# Tuning a nanobody against a hemerythrin-like domain

The most distinctive residue of this site is a tyrosine on a target helix, with a pair of arginines one turn further along. The target is a hemerythrin-like domain-containing protein from Rhodospirillales (the sequence may be just one domain of it), and the binder is a nanobody. All structures are computed, and each change in binding reflects how a prediction model rates the interface, with nothing measured.

Target sequence: MEWDAAYAIGQSAVDGDHQRLFQLFNQFNAAIAAGETRESANRFLRELADYSAYHFRREEGLMHAIGYPDYAKHKKMHDTFADFVRRQSDSEERDLEEVQFLQSYVEMWLCGHILVMDKWFGEWLDGRAGKSGAAEPIS

Starting nanobody: EVKLVESGGGLVQPGGSLRLSCAASGSDFSYYDLGWYRQTPGKQRDLVADIMRDGSSGYGDSVKGRFTISRDNTKNTVYLQMNSLKPEDTAVYYCYGIDETVREYWGQGTQVTVSS

Computed backbone of the complex, before any changes:
């Protein structure tokens, strides 16, 4: 996966997190191509679990702080992915078919989540900026 | 108006250490996520390290284990301790903050040069 400006949501910390996730995924793919199937998959899943948890905490914290309307739906998607990755990281045995499934699942999830759900958050933030001069208190 | 001012940059030999500081005026850092980014000419700014308002921290791969980010909210300051410096760490380092309304703030940058 190559990082491109089209993936950016316009919030620098979140965009930096997404770039790091792409780097982790690319390191995993390179290791698999080099023949490091089982050990590389376990290492990748541990790193992905740790970093995605950190990244999700940031996104959810920002969304909560500003009252983002789709916060609950967004958090549920994060929790589902985090749970999947955690369960996969506990697996002791893995064949090539399972590794290829993981590669496809993670790629599809990252691309789909960033390009749709996170971009929506970025667009919402931009629309809020147009309202900042007359904003009322939010309870 | 919030202003972020970096200090502590300079020239250092490979294997050396530097400590960057970023101080703010006009705000209370306890409500901010903070971080350090770096940039070399012709490239995008890369995350070096960040620290959320709850104290959780994260690092870029190339600096993990060598750099430490910390914050002192009573002094409105964020620090980056850089150890075991390498020539590839040469860059302009920018302080970065996100306030409680998700507004971004950038410092003017401080040059770090690692060269023998």
């Amino acid at each position: 996966m190559e990082w491109d400006a089209a993936y950016a949501i316009g919030q620098s910390a979140v965009d930096g997190d997404h770039q790091r996730l792409f780097q982790l995924f690319n390191q995993f793919n390179a290791a698999i191509a080099a023949g490091e199937t089982r050990e590389s998959a376990n290492r990748f899943l541990r790193e992905l679990a740790d970093y995605s948890a950190y990244h999700f905490r940031r996104e959810e914290g920002l969304m909560h702080a500003i009252g983002y309307p789709d916060y609950a739906k967004h958090k549920k998607m994060h929790d589902t992915f985090a749970d999947f990755v955690r369960r996969q990281s506990d697996s002791e045995e893995r064949d090539l078919e399972e590794v290829q499934f993981l590669q496809s699942y993670v790629e599809m999830w990252l691309c789909g989540h960033i390009l749709v759900m996170d971009k929506w958050f970025g667009e919402w933030l931009d629309g809020r900026a147009g309202k900042s001069g007359a904003a009322e208190p939010i309870s | 108006e919030v202003k972020l001012v970096e200090s502590g940059g300079g020239l250092v030999q490979p294997g050396g250490s530097l400590r960057l500081s970023c101080a703010a005026s006009g705000s209370d850092f306890s409500y901010y996520d903070l971080g350090w980014y770096r940039q070399t000419p012709g490239k995008q700014r890369d995350l070096v390290a960040d620290i959320m308002r709850d104290g959780s921290s994260g690092y870029g791969d190339s600096v993990k284990g060598r750099f430490t980010i910390s914050r002192d909210n009573t002094k409105n300051t964020v620090y980056l301790q850089m150890n075991s410096l390498k020539p590839e760490d040469t860059a302009v380092y920018y302080c970065y903050g996100i306030d409680e309304t998700v507004r971004e703030y950038w410092g003017q940058g401080t040059q770090v040069t690692v060269s023998s």

Numbering runs sequentially along each chain, with no antibody scheme applied. The nanobody's CDR2 lies against target Tyr54, Arg57 and Arg58. Its CDR3 reaches target Gln11, Ser12 and Ala13, along with a hydrophobic patch formed by Leu62, Ile66 and Leu125. Every substitution is made in the binder, on the current lead, which to begin with is the starting nanobody.

## Trial 1: Ser56Gln

From what the model says, Ser56Gln likely has no real effect on binding. In CDR2, the serine rests against target Tyr54 and hydrogen-bonds to Arg57. Glutamine does both and also lies along Arg57, while binder Asp61 stops packing against target Arg20. One neutral polar side chain seems to stand in for another, and the serine stays.

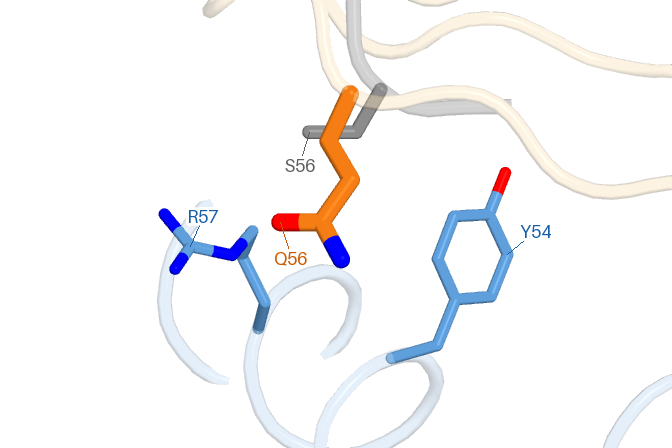
Ser56Gln beside target Tyr54 and Arg57, with the old side chain in gray, the new one in orange and target residues in blue. Each close-up shows one of several predicted models, with close polar atoms joined by dashes; the text counts only contacts that most of the models share.

## Trial 2: Glu104Gln

What Glu104Gln produces is much weaker predicted binding. This CDR3 glutamate sits against target Gln11 and Ser12, hydrogen-bonding to both and to the Ser12 backbone. With glutamine, the model cannot place the binder reliably. The two residues are almost the same shape, so the likely issue is the carboxylate: glutamine loses the charge and trades an acceptor oxygen for a donor group. Glu104 stays.

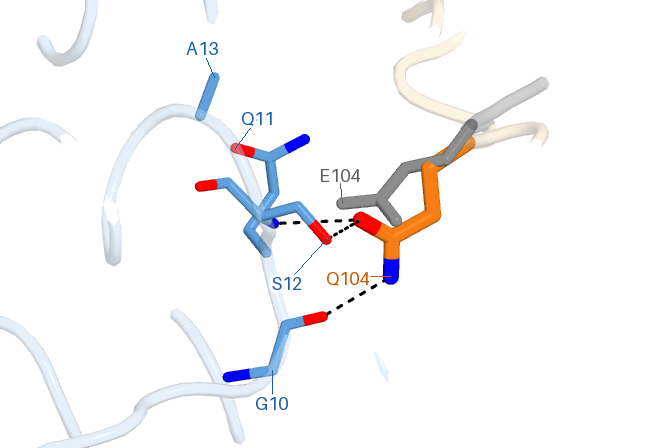
Glu104Gln with target Gly10, Gln11, Ser12 and Ala13.

## Trial 3: Arg103Val

In the presence of Arg103Val, modelled binding appears essentially unaffected. Neither side chain makes a lasting contact with the target, although binder Asp61 again stops packing against target Arg20. Even between two CDR3 residues that do engage the target, a position can apparently tolerate a big change in chemistry. The substitution is not carried forward.

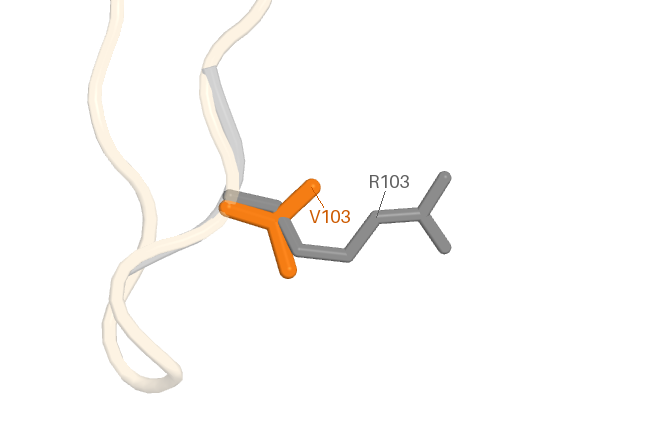
Arg103Val, with no target residue near enough to be drawn.

## Trial 4: Tyr96Ala

Tyr96Ala leaves the binder's predicted hold looser than the current lead's. The tyrosine, at the base of CDR3, covers target Ser12 and Ala13 and hydrogen-bonds to Gln11 and the Ala13 backbone. Alanine keeps none of this, presumably because a methyl group cannot span the gap. Tyr96 is retained.

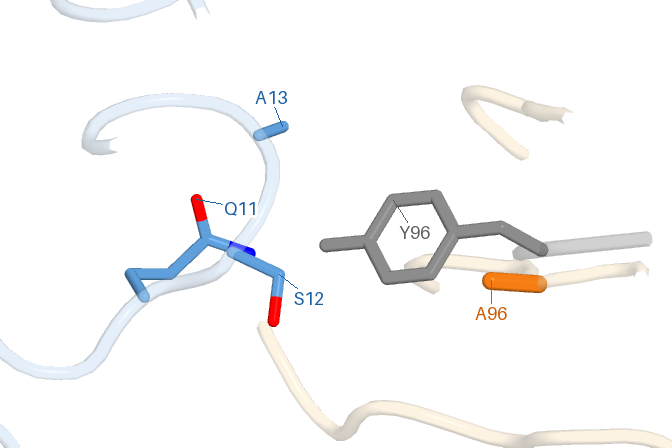
Tyr96Ala with target Gln11, Ser12 and Ala13.

## Trial 5: Met52Phe/Val102Gly

According to the model, Met52Phe/Val102Gly likely diminishes binding. In CDR2, phenylalanine lies against the same target residues as methionine: Tyr54, Arg57 and Arg58. In CDR3, glycine gives up valine's contacts with target Leu62, Ile66 and Leu125 and makes only a backbone hydrogen bond to Gln11.

The binder also shifts, losing the salt bridge from its Asp33 to target Arg58 and the hydrogen bond from its Tyr37 to the target Ser12 backbone. The vacated hydrophobic patch is the natural suspect, but this trial cannot separate the two substitutions. The pair is dropped.

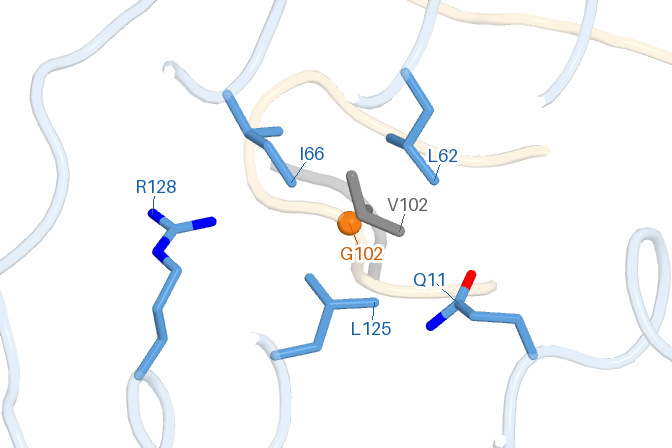
Val102Gly with target Gln11, Leu62, Ile66, Leu125 and Arg128.

## Trial 6: Thr101Pro

The predicted result of Thr101Pro is weaker binding. The backbone of this CDR3 threonine hydrogen-bonds to target Arg128, whereas proline only grazes Ile66 and Arg128. Proline restricts backbone geometry, so it may keep the loop from adopting the shape that makes this bond. Thr101 stays.

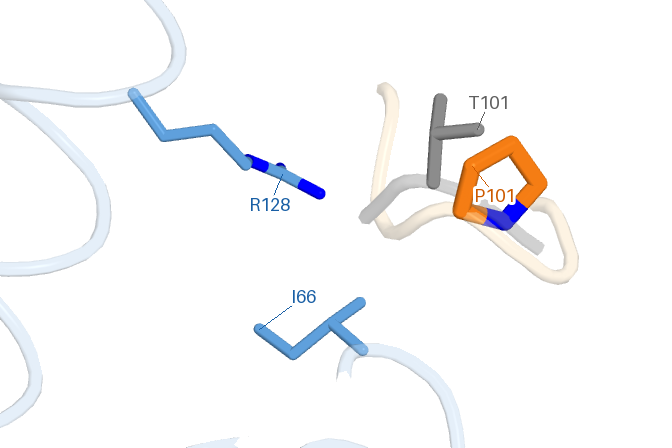
Thr101Pro with target Ile66 and Arg128.

## Trial 7: Gly58His

With Gly58His in place, predicted binding appears enhanced. Glycine offers only a backbone hydrogen bond to target Tyr54. Histidine replaces that with side-chain contact against both Tyr51 and Tyr54, and a flat ring is a plausible fit for two aromatic neighbours.

That seems to outweigh several losses: binder Asp33 no longer pairs with target Arg58, binder Tyr37 lets go of the Ser12 backbone, and binder Ser56 comes off Tyr54. This variant becomes the current lead.

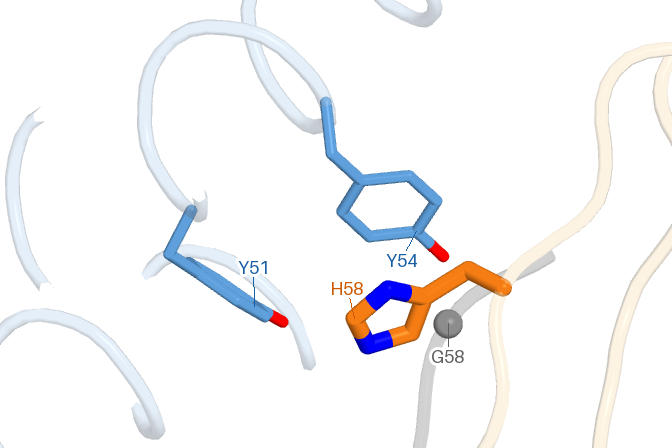
Gly58His with target Tyr51 and Tyr54.

## Trial 8: Tyr96Ser

Tyr96Ser loosens the modelled hold on the target relative to the current lead. Serine keeps a hydroxyl but makes none of tyrosine's contacts with target Gln11, Ser12 and Ala13. A hydroxyl probably helps here only when a ring carries it out far enough. The tyrosine stays.

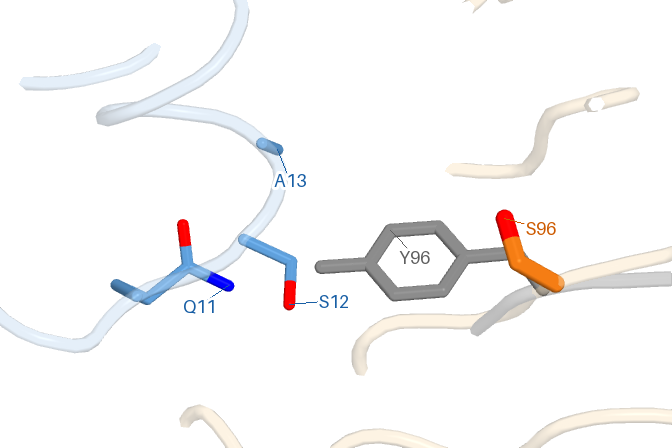
Tyr96Ser with target Gln11, Ser12 and Ala13.

## Trial 9: Val102Ala

Going by the model, Val102Ala likely diminishes binding a great deal. Like glycine, alanine leaves target Leu62, Ile66 and Leu125 and makes a backbone hydrogen bond to Gln11. Binder Tyr96 and Glu104 both lose their own hydrogen bonds to Gln11.

Binder Asp33 regains its salt bridge and Glu104 settles against Gln11 and Ser12, but these do not compensate. As a lone substitution, this is good evidence that the patch needs more nonpolar bulk than a methyl group supplies. Val102 stays.

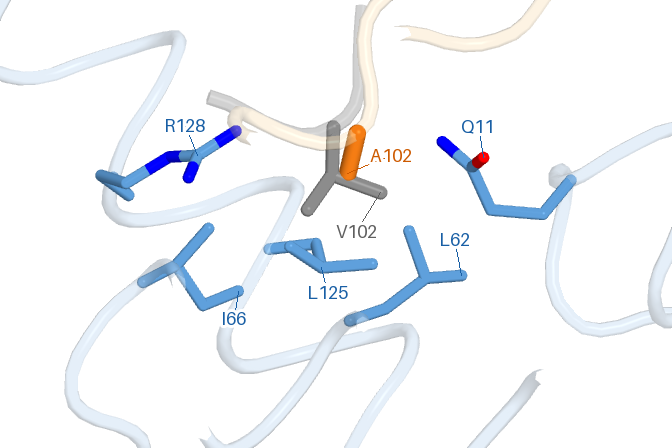
Val102Ala with target Gln11, Leu62, Ile66, Leu125 and Arg128.

## Trial 10: Asp50Glu/Tyr96Phe

What Asp50Glu/Tyr96Phe yields in the model is far weaker binding. In CDR2, glutamate preserves aspartate's packing and hydrogen bond with target Tyr54 and its salt bridge to Arg58. Nearby, though, binder Met52 comes off Tyr54 and Arg57, and binder His58 comes off Tyr51. Phenylalanine at 96 keeps only the contact with target Ala13.

A new hydrogen bond from binder Gln44 to target Gln19 does not rescue the variant. The longer acid may displace CDR2, the missing hydroxyl may loosen CDR3, or both. Neither substitution is kept.

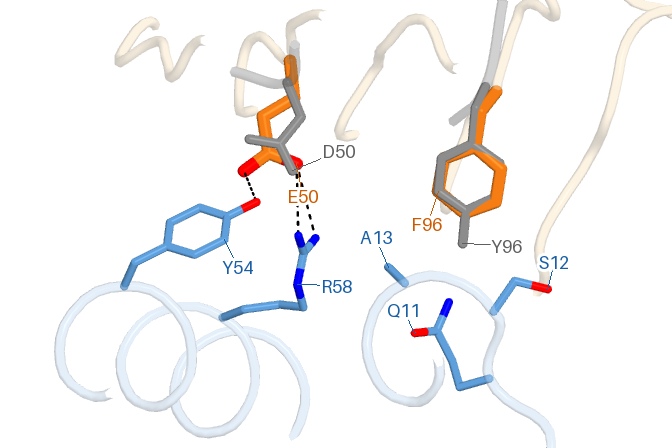
Asp50Glu/Tyr96Phe with target Gln11, Ser12, Ala13, Tyr54 and Arg58.

## Trial 11: Ile98Thr/Glu100Arg

In the presence of Ile98Thr/Glu100Arg, computed binding appears diminished. Both positions are in CDR3. Isoleucine only brushes target Gln11, Ala13, Arg58 and Leu62, while threonine hydrogen-bonds to Gln11. Residue 100 skims target Ala65 and Ile66 with either charge, and binder Glu104 gains packing against Gln11 and Ser12.

These contacts do not explain the decline. Added polarity near Leu62 or the charge reversal could be responsible. The current lead is unchanged.

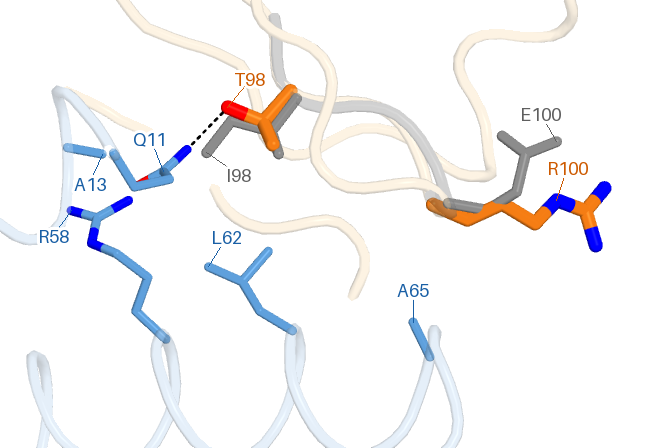
Ile98Thr/Glu100Arg with target Gln11, Ala13, Arg58, Leu62 and Ala65.

## Trial 12: Arg53Phe

Arg53Phe leaves the predicted hold much looser than the current lead's. This CDR2 arginine makes only glancing contact with target Leu62 and Ala65, and phenylalanine makes no lasting contact. Elsewhere the binder even gains contacts, including Asp33's salt bridge to target Arg58. The interface does not account for so large a drop, so the arginine may have a role in shaping the binder's loops. It stays.

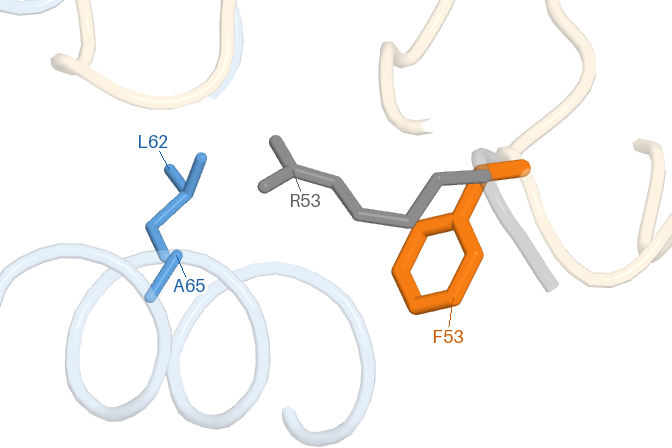
Arg53Phe with target Leu62 and Ala65.

## Trial 13: Tyr96Val

From what the model says, Tyr96Val likely weakens binding severely. Tyrosine's hold on target Gln11, Ser12 and Ala13 gives way to a complex the model cannot arrange with confidence. Valine has neither the reach nor the hydroxyl, although that alone does not explain why its drop is larger than that of alanine or serine. Tyr96 remains.

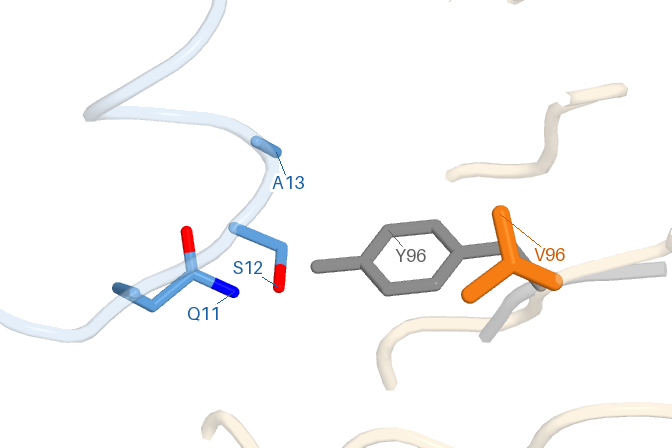
Tyr96Val with target Gln11, Ser12 and Ala13.

## Trial 14: Ser56Leu/Ile98Val

The modelled effect of Ser56Leu/Ile98Val is tighter binding. In the current lead, Ser56 is only just within reach of target Arg57, and leucine lies properly against it. That makes chemical sense, since arginine has a hydrocarbon stem beneath its charged tip.

Valine at 98 stays nonpolar and lightly touches target Gln11 and Leu62, while binder Glu104 gains packing against Gln11 and Ser12. Either substitution could supply the benefit, and both go into the current lead.

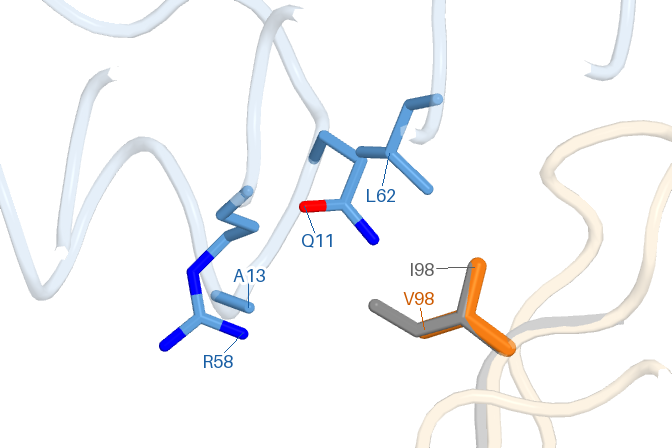
Ile98Val with target Gln11, Ala13, Arg58 and Leu62.

## Trial 15: Met52Phe

With Met52Phe present, predicted binding appears enhanced. The target partners are still Tyr54, Arg57 and Arg58, but a broad, rigid ring may suit a tyrosine and two arginines better than flexible methionine does. The gain comes despite binder Glu104 losing its hydrogen bond to target Gln11.

This points to Val102Gly as the liability in trial 5, although the surrounding sequence has changed since then. Phe52 joins the current lead.

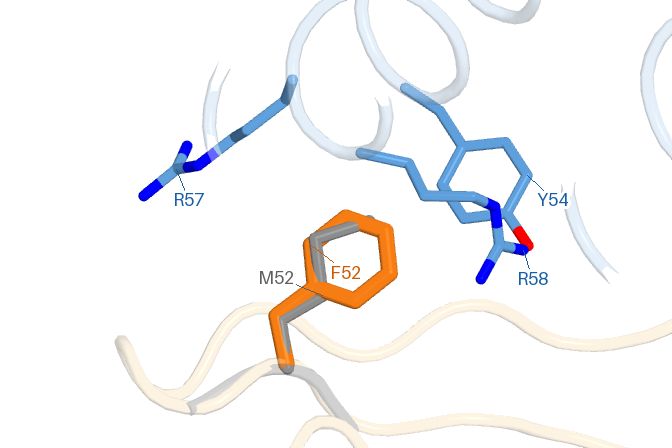
Met52Phe with target Tyr54, Arg57 and Arg58.

## Trial 16: Val98Tyr

Val98Tyr leaves the computed hold looser than the current lead's. Where valine just brushes target Gln11 and Leu62, tyrosine presses against Ala13 and Leu62 and hydrogen-bonds to Arg58. Binder Val102 and Glu104 also gain contacts with Gln11.

More contact does not translate into a better prediction here. The large ring may crowd the interface, or compete with binder Asp50 for target Arg58. Val98 stays.

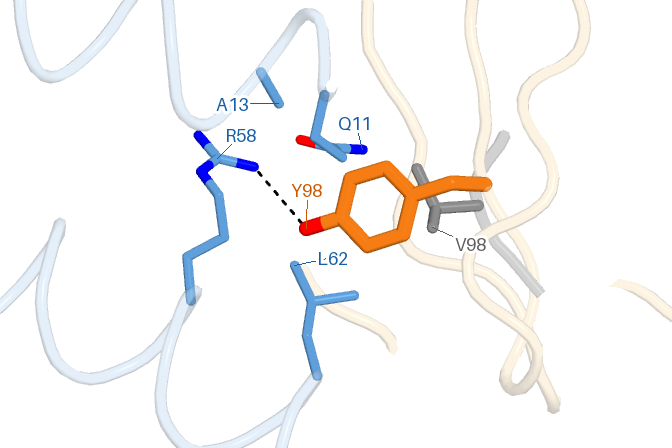
Val98Tyr with target Gln11, Ala13, Arg58 and Leu62.

## Trial 17: Leu56Gln/Val102Gln

According to the model, Leu56Gln/Val102Gln likely diminishes binding sharply. Leucine's contact with target Arg57 and valine's with Leu62, Ile66 and Leu125 are replaced by no dependable binding arrangement at all. Glutamine at 56 is tolerated in the starting nanobody, so a polar amide facing the hydrophobic patch is the likelier cause, though this pair cannot prove it. Both are discarded.

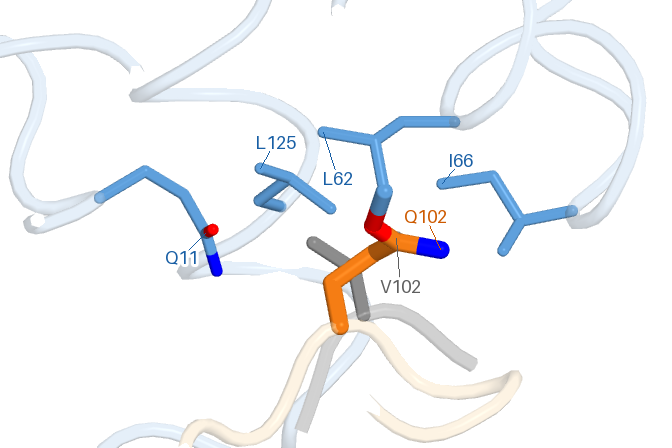
Val102Gln with target Gln11, Leu62, Ile66 and Leu125.

## The resulting design

The best design overall carries Met52Phe/Ser56Leu/Gly58His/Ile98Val. It is predicted to bind far better than the starting nanobody, and the model is confident in its interface.

Final nanobody: EVKLVESGGGLVQPGGSLRLSCAASGSDFSYYDLGWYRQTPGKQRDLVADIFRDGLSHYGDSVKGRFTISRDNTKNTVYLQMNSLKPEDTAVYYCYGVDETVREYWGQGTQVTVSS

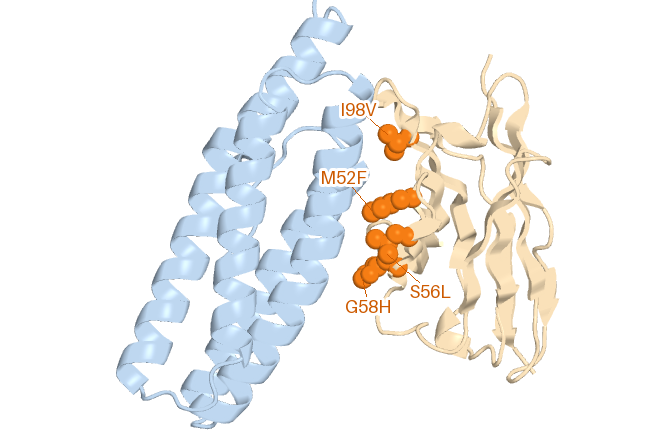
The final complex, with the target in pale blue, the binder in pale orange and the side chains that differ from the start as orange spheres.

## What this target wants from a binder

Around target Tyr51, Tyr54, Arg57 and Arg58, the predictions favor rings and nonpolar surface from CDR2. Binder His58 meets both tyrosines, Phe52 covers Tyr54 and both arginines, and Leu56 lies along Arg57, though its benefit is never separated from that of Val98. Acidic binder residues complete this side, with Asp50 pairing with target Arg58, Asp54 with Arg57 and framework Asp61 with Arg20.

In CDR3, the predictions favor a tyrosine at 96 and a glutamate at 104 to grip target Gln11, Ser12 and Ala13. They also favor a branched hydrophobic residue, Val102, against target Leu62, Ile66 and Leu125. Position 98 seems best kept modest in size and nonpolar.

The predictions argue against shrinking Tyr96 or Val102, neutralizing Glu104, putting proline at 101 or placing tyrosine at 98. Polar side chains at 102 are suspect too. They also favor leaving Arg53 in place, even though it has little direct contact with the target.